Binding a nanobody to a T9SS target domain from Chryseobacterium nematophagum

A methionine sits in a loop on the target, just ahead of a strand, offering both a flexible hydrophobic side chain and a backbone open to hydrogen bonds. Around it lie phenylalanines, small polar residues and a glutamate, mostly on strands. The target is the T9SS C-terminal target domain-containing protein of Chryseobacterium nematophagum, possibly just one domain of it, and the binder is a nanobody of 120 residues.

Target sequence: MCSASINVLGLHDIAGVKNDIVDIFPTPTKDLITILSNENLKSYNIFDESGKMVLSFFFKGNKKEIDLSILKPGDYIIMIETETKTINKKIIKQ

Starting nanobody: QVQLQESGGGLVQPGGSLRLSCTASESISSLNAMGWYRQISGKERELVARISTGSDVSDYSDSVKGRFTITRDNTKNTVYLQMNSLKRGDTAVYYCNAIKLLSDDAERIWGQGTQVTVSS

A model of the two together, with the target as the first chain:
């Protein structure tokens, strides 16, 4: 897709997602983020700007809320393992 | 091209202990995390433990918490899995794994595996 025609609505929002099986929101966030996936999740791992893993959690399910209140403000990468893939997303913590 | 070499597998009785080692061919400070998966015969590979290469953060699957401990020695480019109170259900091939973050992706690097057999 990414076709200019469909629309609009969320055209650039949709086009910004390279991998549709996992969605993470909100970003930016002050405290909480949510992972939603159409596959079962196996873990999430959060890395700070220097590449240091600062959180790691093994779990099962299609949805997970994560409390980031203990993390310093900054940019982070969350690596999510699903049944089939490993997916990286950027998080902005305020 | 990072390569991972596991060692320390073997045959042990229930209740026994083993220590697995995984040595990387490069400095593990150039990686972001290392860990262990296992594959029980006839089943999918499952996550066992993971540790940051740059911090003390680690995590474990529920089935091994309290019995297994993952540690690292950056000066030897090695991660260890101490496995205590082994059960027959821990019999599996154990694979070392490393994560190297790329700008938009992650590279997962695998060892060839080491067999752990818990049997009387």
């Amino acid at each position: 897709m990414c076709s200019a025609s469909i629309n609009v609505l969320g055209l650039h929002d949709i086009a910004g997602v390279k991998n549709d099986i996992v969605d993470i929101f909100p970003t930016p966030t002050k405290d909480l983020i949510t992972i939603l996936s159409n596959e079962n999740l196996k873990s999430y791992n959060i890395f700070d700007e220097s590449g240091k893993m600062v959180l790691s959690f093994f779990f099962k399910g299609n949805k997970k809320e994560i409390d980031l209140s203990i993390l310093k403000p900054g940019d982070y990468i969350i690596m999510i393992e699903t049944e089939t893939k490993t997916i990286n997303k950027k998080i902005i913590k305020q | 091209q990072v390569q991972l070499q596991e060692s320390g597998g073997g045959l042990v009785q229930p209740g026994g202990s083993l220590r697995l080692s995984c040595t990387a061919s490069e400095s593990i400070s150039s990686l972001n995390a290392m860990g262990w998966y296992r594959q029980i015969s006839g089943k999918e590979r499952e996550l066992v433990a993971r540790i940051s290469t740059g911090s003390d953060v680690s995590d474990y699957s529920d089935s091994v918490k309290g019995r297994f401990t993952i540690t690292r020695d950056n000066t030897k480019n090695t991660v260890y899995l101490q496995m205590n109170s082994l059960k027959r259900g821990d019999t599996a091939v154990y694979y070392c794994n490393a994560i190297k973050l790329l700008s938009d992706d992650a590279e997962r690097i695998w060892g060839q595996g080491t067999q752990v057999t818990v049997s009387s």

Every structure and every change in binding described here is computed, not measured. Residues are numbered sequentially along each chain, not by an antibody scheme.

The methionine is the target's Met53, and the binder's Ala33, Arg50 and Ser52 gather around it. The nanobody's CDR1 loop reaches the target's Phe47 and Gly51, CDR2 follows the target from Lys52 to Phe58, and CDR3 meets Phe47, Met79, Glu81, Thr86 and Asn88. Each round makes one or more replacements in the current lead, initially the starting nanobody, and is judged against it.

Round 1 is G54E + S103N + D104E, which is expected to weaken the complex. In CDR2, Glu54 rests against the target's Lys52, which glycine only grazed. In CDR3, position 103 stays free of the target and position 104 still just brushes its Asn88. The binder's Ser52 and Asp105 lose their hydrogen bonds to the target's Met53 and Asn88, which may outweigh the new packing, though no single replacement can be blamed.

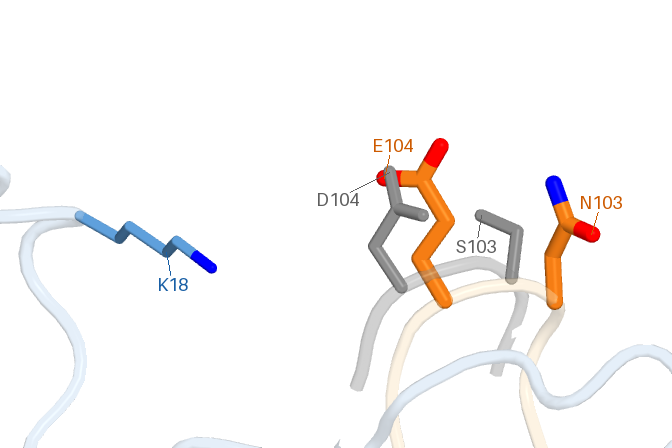
D104E and S103N near the target's Lys18, with old side chains in gray, new ones in orange and target residues in blue. Each close-up shows one of several predicted models, with close polar atoms joined by dashes; the discussion ignores those that don't recur across predictions.

Round 2 is R50W, and the predicted verdict is reduced binding. Arg50, in CDR2, lies against the target's Met53 and Phe58, hydrogen-bonds to Asn45 and forms a salt bridge with Glu81. Tryptophan has hydrophobic surface but no charge to offer the glutamate, a likely reason for the loss. The variant has no reliably modelled position on the target.

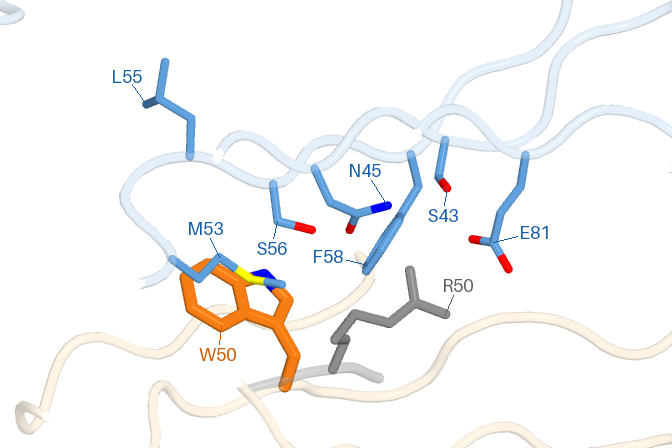
R50W among the target's Asn45, Met53, Phe58 and Glu81.

After L102S in round 3, the binder is predicted to lose affinity relative to the current lead. Leu102, in CDR3, only skims the target's Asn88, and the serine variant cannot be placed with confidence. The contacts do not explain the loss; perhaps the leucine supports the shape of its own loop.

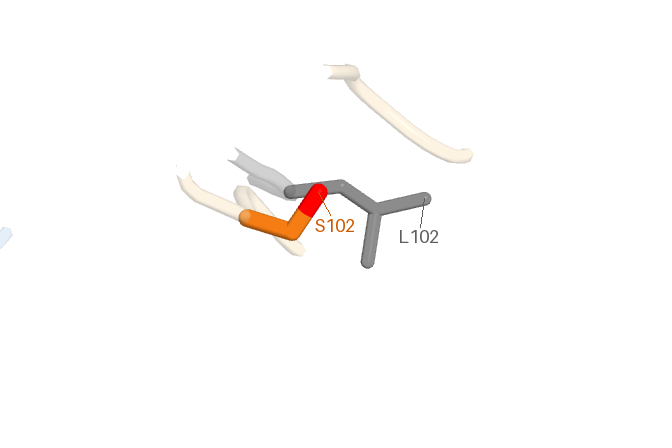
L102S, with no target residue close enough to draw.

Round 4, D59Y, is computed to be strongly unfavorable. Asp59 of CDR2 sits against the target's Ser56 and Phe58 and hydrogen-bonds to the Phe58 backbone. A short carboxylate is well suited to accepting a bond from a backbone amide, whereas tyrosine probably cannot keep that geometry. No dependable arrangement of the complex emerges.

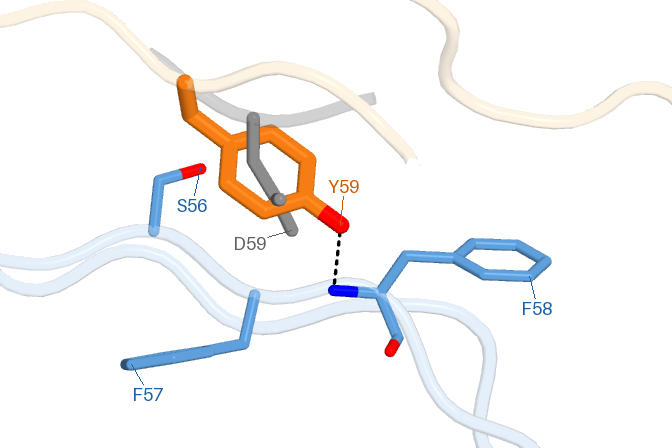
D59Y beside the target's Ser56, Phe57 and Phe58.

In round 5, V57L + D105L is expected to weaken the complex greatly. Val57 of CDR2 nestles against the target's Val54 and Leu55, while Asp105 of CDR3 bonds to the target's Asn88 through its own backbone. Leucine could crowd the first site or disturb the loop at the second, but the variant's placement is too uncertain to tell.

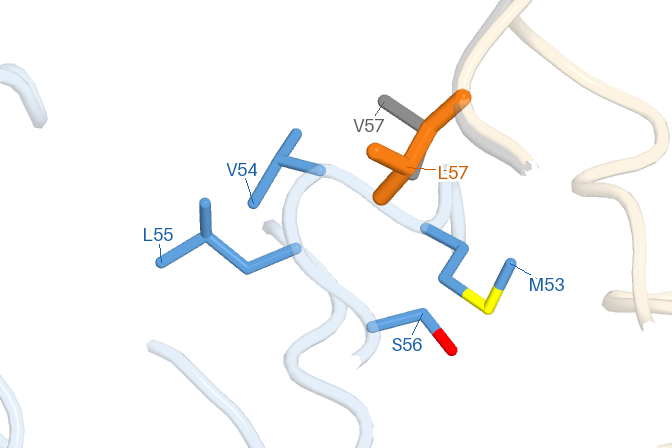
V57L, laid onto the earlier design's pose, with the target's Met53, Val54, Leu55 and Ser56.

Round 6 is N32T + R50S + D104H, and the predicted verdict is sharply reduced binding. Asn32, in CDR1, touches the target's Phe47 and hydrogen-bonds to the Gly51 backbone, while Asp104 is peripheral. Serine at 50 is too short and too neutral to reproduce arginine's salt bridge. That is a plausible cause, although the replacements come together and yield no trustworthy structure.

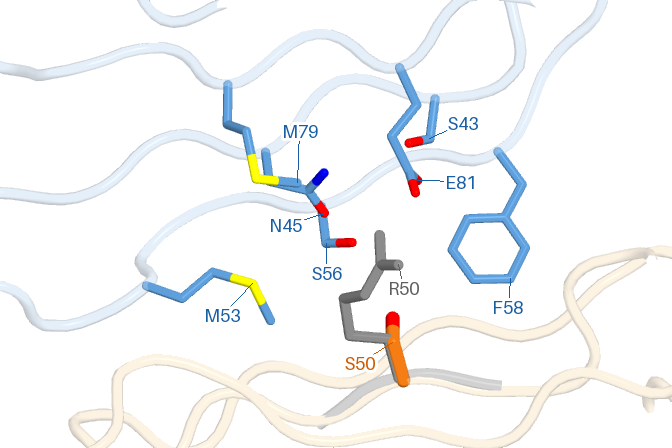
R50S, laid onto the earlier design's pose, with the target's Asn45, Met53, Phe58 and Glu81.

After V57I in round 7, the binder is predicted to suffer a large loss in affinity. Isoleucine adds just one carbon to the valine that meets the target's Val54 and Leu55, yet the complex no longer settles into a clear arrangement. Together with the leucine variant, this suggests a snug site with no room for a larger side chain.

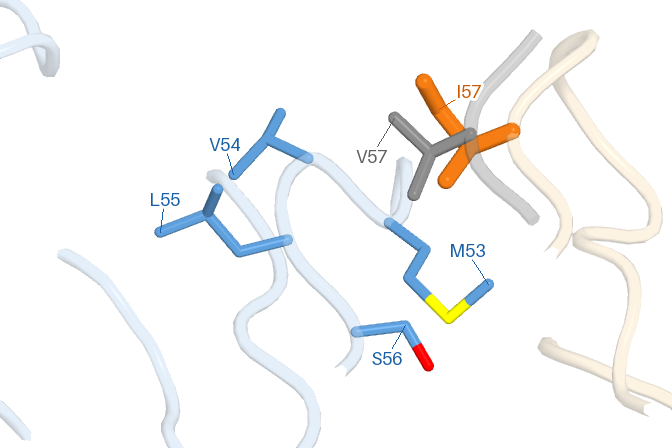
V57I next to the target's Val54, Leu55 and Ser56.

Round 8, R50Y + I99Y + D105L, is computed to be highly unfavorable. It removes the charge at 50, puts a bulky ring where Ile99 of CDR3 meets the target's Met79, and makes position 105 hydrophobic. Any of these could contribute, and the new contacts cannot be read reliably. None of the variants so far is carried forward.

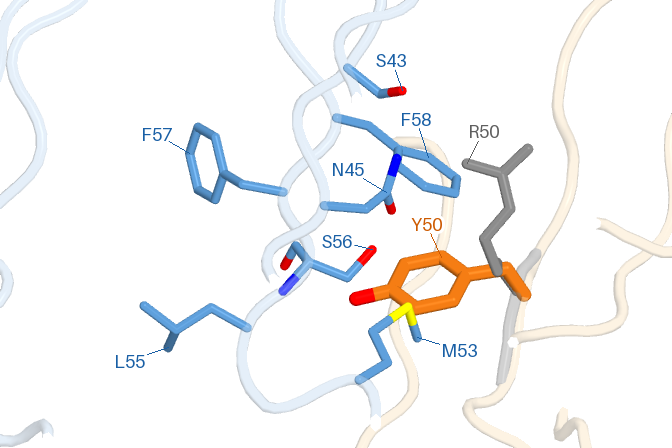
R50Y, laid onto the earlier design's pose, with the target's Asn45, Met53 and Phe58.

In round 9, L101I + S103Y + R108K is expected to strengthen the complex. All three lie in CDR3. Ile101 keeps leucine's contact with the target's Phe47, and Tyr103 just reaches Ile77. Lys108 preserves arginine's salt bridge to Glu81 and hydrogen bond to Thr86, and also packs against both. Elsewhere, the binder's Asp59 gains contact with the target's Phe57, and Ala106 with Met79. The likely benefit is a closer fit with the charge retained, though the credit is shared. This variant becomes the current lead.

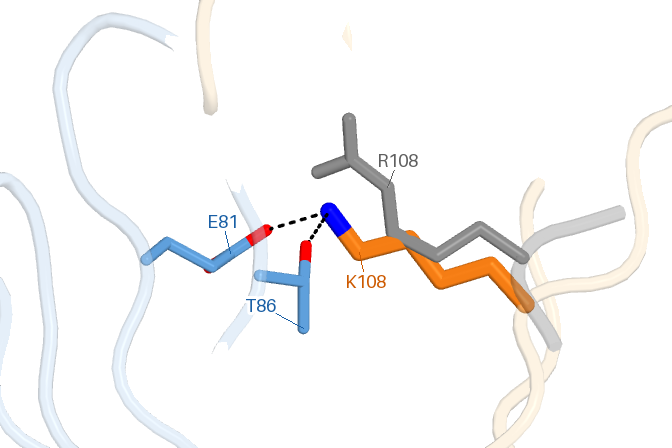
R108K with the target's Glu81 and Thr86.

Round 10 is L31V, and the predicted verdict is improved binding. Neither residue at this CDR1 position makes lasting contact with the target, and the binder's Ala33 even loses a contact with the target's Phe47. The interface does not account for the gain, which may come from the loop's conformation. Val31 is carried forward.

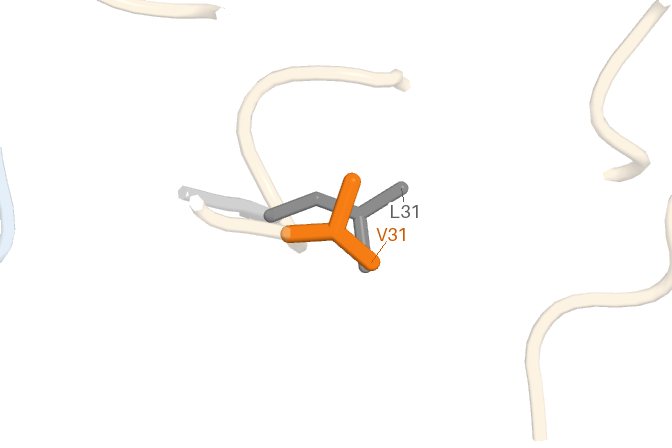
L31V, with no target residue near enough to be shown.

After R50N + G54E + D104S in round 11, the binder is predicted to fall far below the current lead in affinity. Asn50 hydrogen-bonds to the target's Asn45 and Ser56 and touches Phe58, but gives up the Met53 packing and the Glu81 salt bridge. Ser104 stays marginal. Glu54 again leans on the target's Lys52, and the binder's Ser52 again loses its bond to Met53. Neutral hydrogen bonds seem a poor substitute for what is lost.

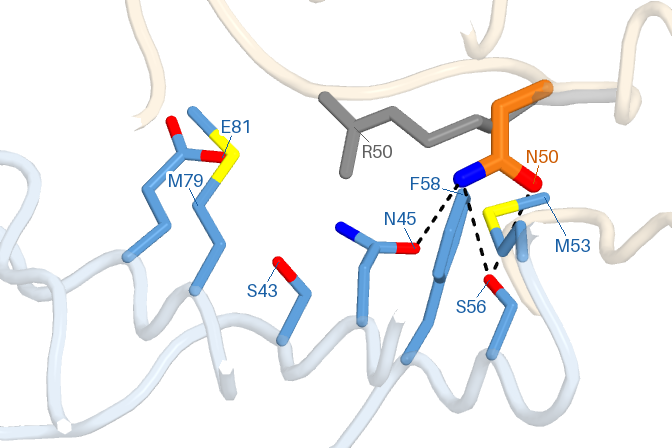
R50N among the target's Asn45, Met53, Ser56, Phe58 and Glu81.

Round 12, R50P, is computed to be unfavorable. Proline retains only the contact with the target's Phe58, abandoning Asn45, Met53 and Glu81. Nearby contacts shift, with the binder's framework Tyr37 now resting on Glu81 and Ala33 leaving Met53. As a lone replacement, this supports the inference that arginine's reach and charge matter.

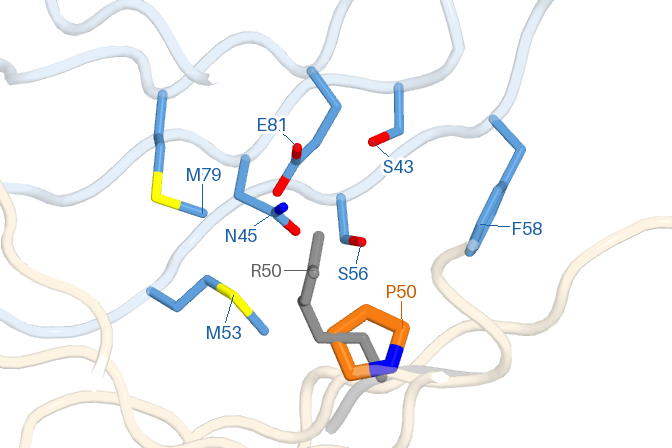
R50P with the target's Asn45, Met53, Phe58 and Glu81.

In round 13, R50E + G54R is expected to weaken the complex severely. Glu50 keeps only the hydrogen bond to the target's Asn45, and its charge would tend to repel Glu81. Arg54 lies against the target's Lys52 and bonds to the backbone of its Ser50, while the binder's Ser52 loses its bond to Met53. That bond disappears in every variant that replaces Gly54, hinting that glycine allows the loop to sit close, though it is never replaced alone.

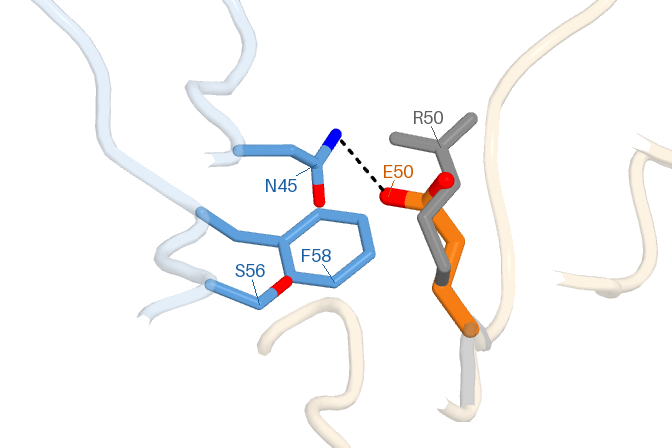
R50E, with the old binder laid onto the new pose, near the target's Asn45, Ser56 and Phe58.

Round 14 is D105S, and the predicted verdict is essentially unchanged binding. In the current lead Asp105 only brushes the target's Asn88, and serine does the same. The negative charge appears dispensable here, and the current lead stays as it is.

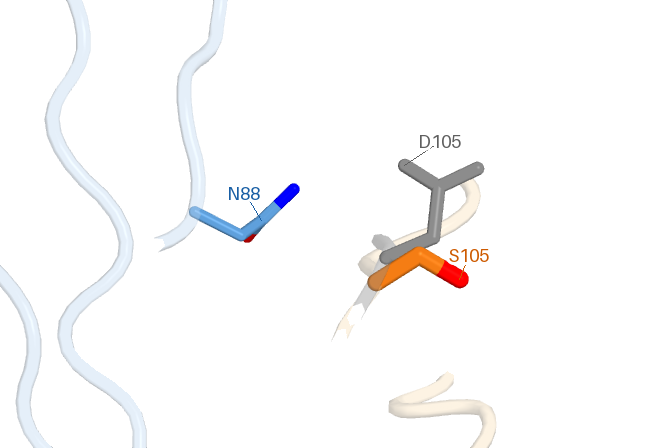
D105S beside the target's Asn88.

After N32H + I101V in round 15, the binder is predicted to lose affinity. His32 still touches the target's Phe47 and Gly51, but drops asparagine's hydrogen bond to the Gly51 backbone and supplies no other. Val101 keeps Phe47 and adds Ile77. The uncompensated bond is the likelier cost, though the two replacements are not separated.

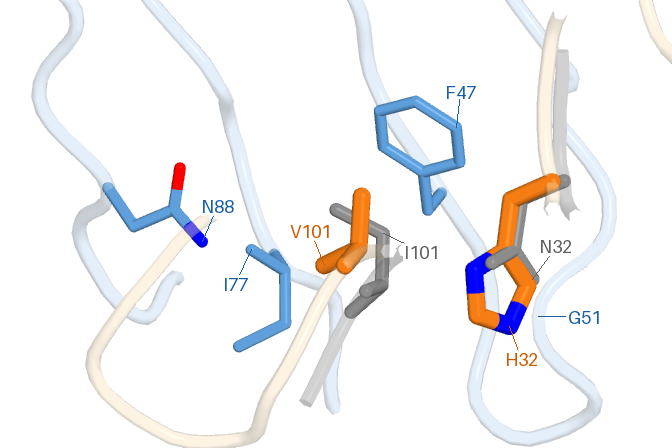
N32H and I101V with the target's Phe47, Gly51, Ile77 and Asn88.

Round 16, N32G + A106T, is computed to be favorable. Gly32 also gives up the bond to the target's Gly51, but forms a backbone-to-backbone hydrogen bond with Met53, and the backbone of the binder's Ser29 now bonds to the target's Lys52. Removing the side chain plausibly lets CDR1 draw closer. In CDR3, Thr106 keeps alanine's contact with the target's Met79, adds Thr86 and hydrogen-bonds to Asn88, fitting work for a side chain with both a methyl and a hydroxyl. Either replacement may drive the gain, and both enter the current lead.

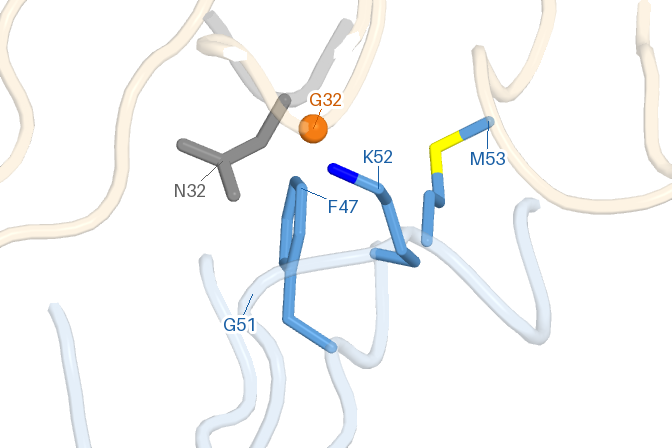
N32G with the target's Phe47, Gly51, Lys52 and Met53.

In round 17, I51Y + S52T is expected to weaken the complex markedly. In CDR2, Ile51 hardly meets the target's Met53, whereas Ser52 both packs against it and bonds to its backbone. Threonine's extra methyl may crowd that contact, or tyrosine may distort the loop. With no convincing model of the complex, both remain conjecture.

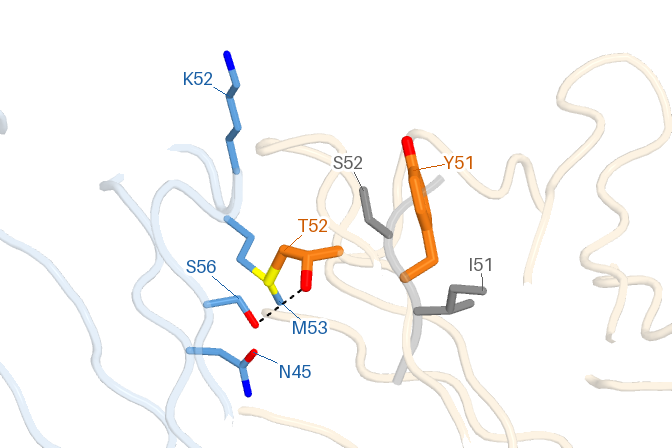
S52T and I51Y near the target's Asn45, Lys52, Met53 and Ser56.

Round 18 is I101V + D105N, and the predicted verdict is roughly unchanged binding. Val101 covers the target's Phe47, Ile77 and Met79 just as isoleucine does. Asn105 keeps the bond to Asn88 seen in the current lead, which uses the binder's backbone and needs no charge. The binder's Leu102 and Tyr103 gain contacts with the target's Asn88 and Lys90 without evident benefit, and neither replacement is kept.

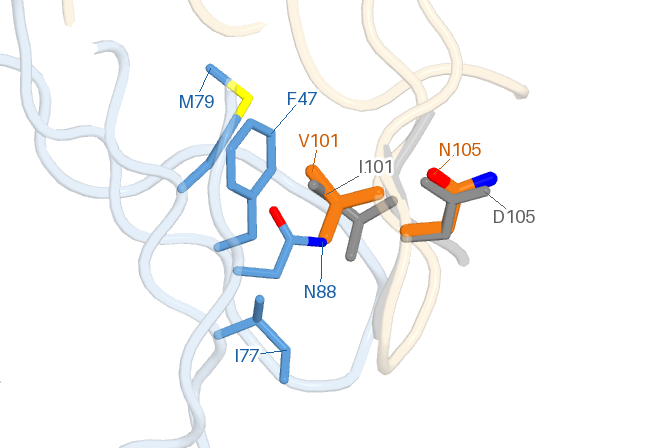
I101V and D105N with the target's Phe47, Ile77, Met79 and Asn88.

The best design overall is the one from round 16, carrying L31V + N32G + L101I + S103Y + A106T + R108K. It is predicted to bind far better than the starting nanobody, and its interface is modelled with confidence.

Final nanobody: QVQLQESGGGLVQPGGSLRLSCTASESISSVGAMGWYRQISGKERELVARISTGSDVSDYSDSVKGRFTITRDNTKNTVYLQMNSLKRGDTAVYYCNAIKILYDDTEKIWGQGTQVTVSS

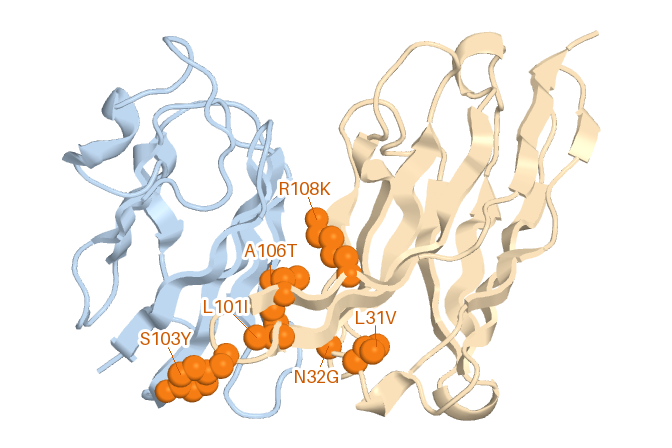
The whole final complex, with the target in pale blue, the binder in pale orange and side chains that differ from the start as orange spheres.

The predictions favor a binder that follows the target's backbone closely and answers its Glu81 with positive charge. Arg50 is central, spanning the target's Asn45, Met53, Phe58 and Glu81, with Lys108 and Tyr37 also engaging the glutamate. Along the target's stretch from Lys52 to Phe58, compact residues are preferred: Gly32, Ser52 and Ser55 bond to the Met53 backbone, Val57 fits against Val54 and Leu55, and Asp59 bonds to the Phe58 backbone.

On the target's hydrophobic patch of Phe47, Ile77 and Met79, the predictions favor branched aliphatic side chains, namely Ile99 and isoleucine or valine at 101, with Thr106 linking the patch to the polar Thr86 and Asn88. Position 105 accepts aspartate, serine or asparagine, while Val31 and Leu102 are preferred for reasons the contacts leave open. They argue against replacing Arg50, enlarging Val57 or putting a bulky ring at 59 and, less certainly, against adding bulk at 51, 52 or 54.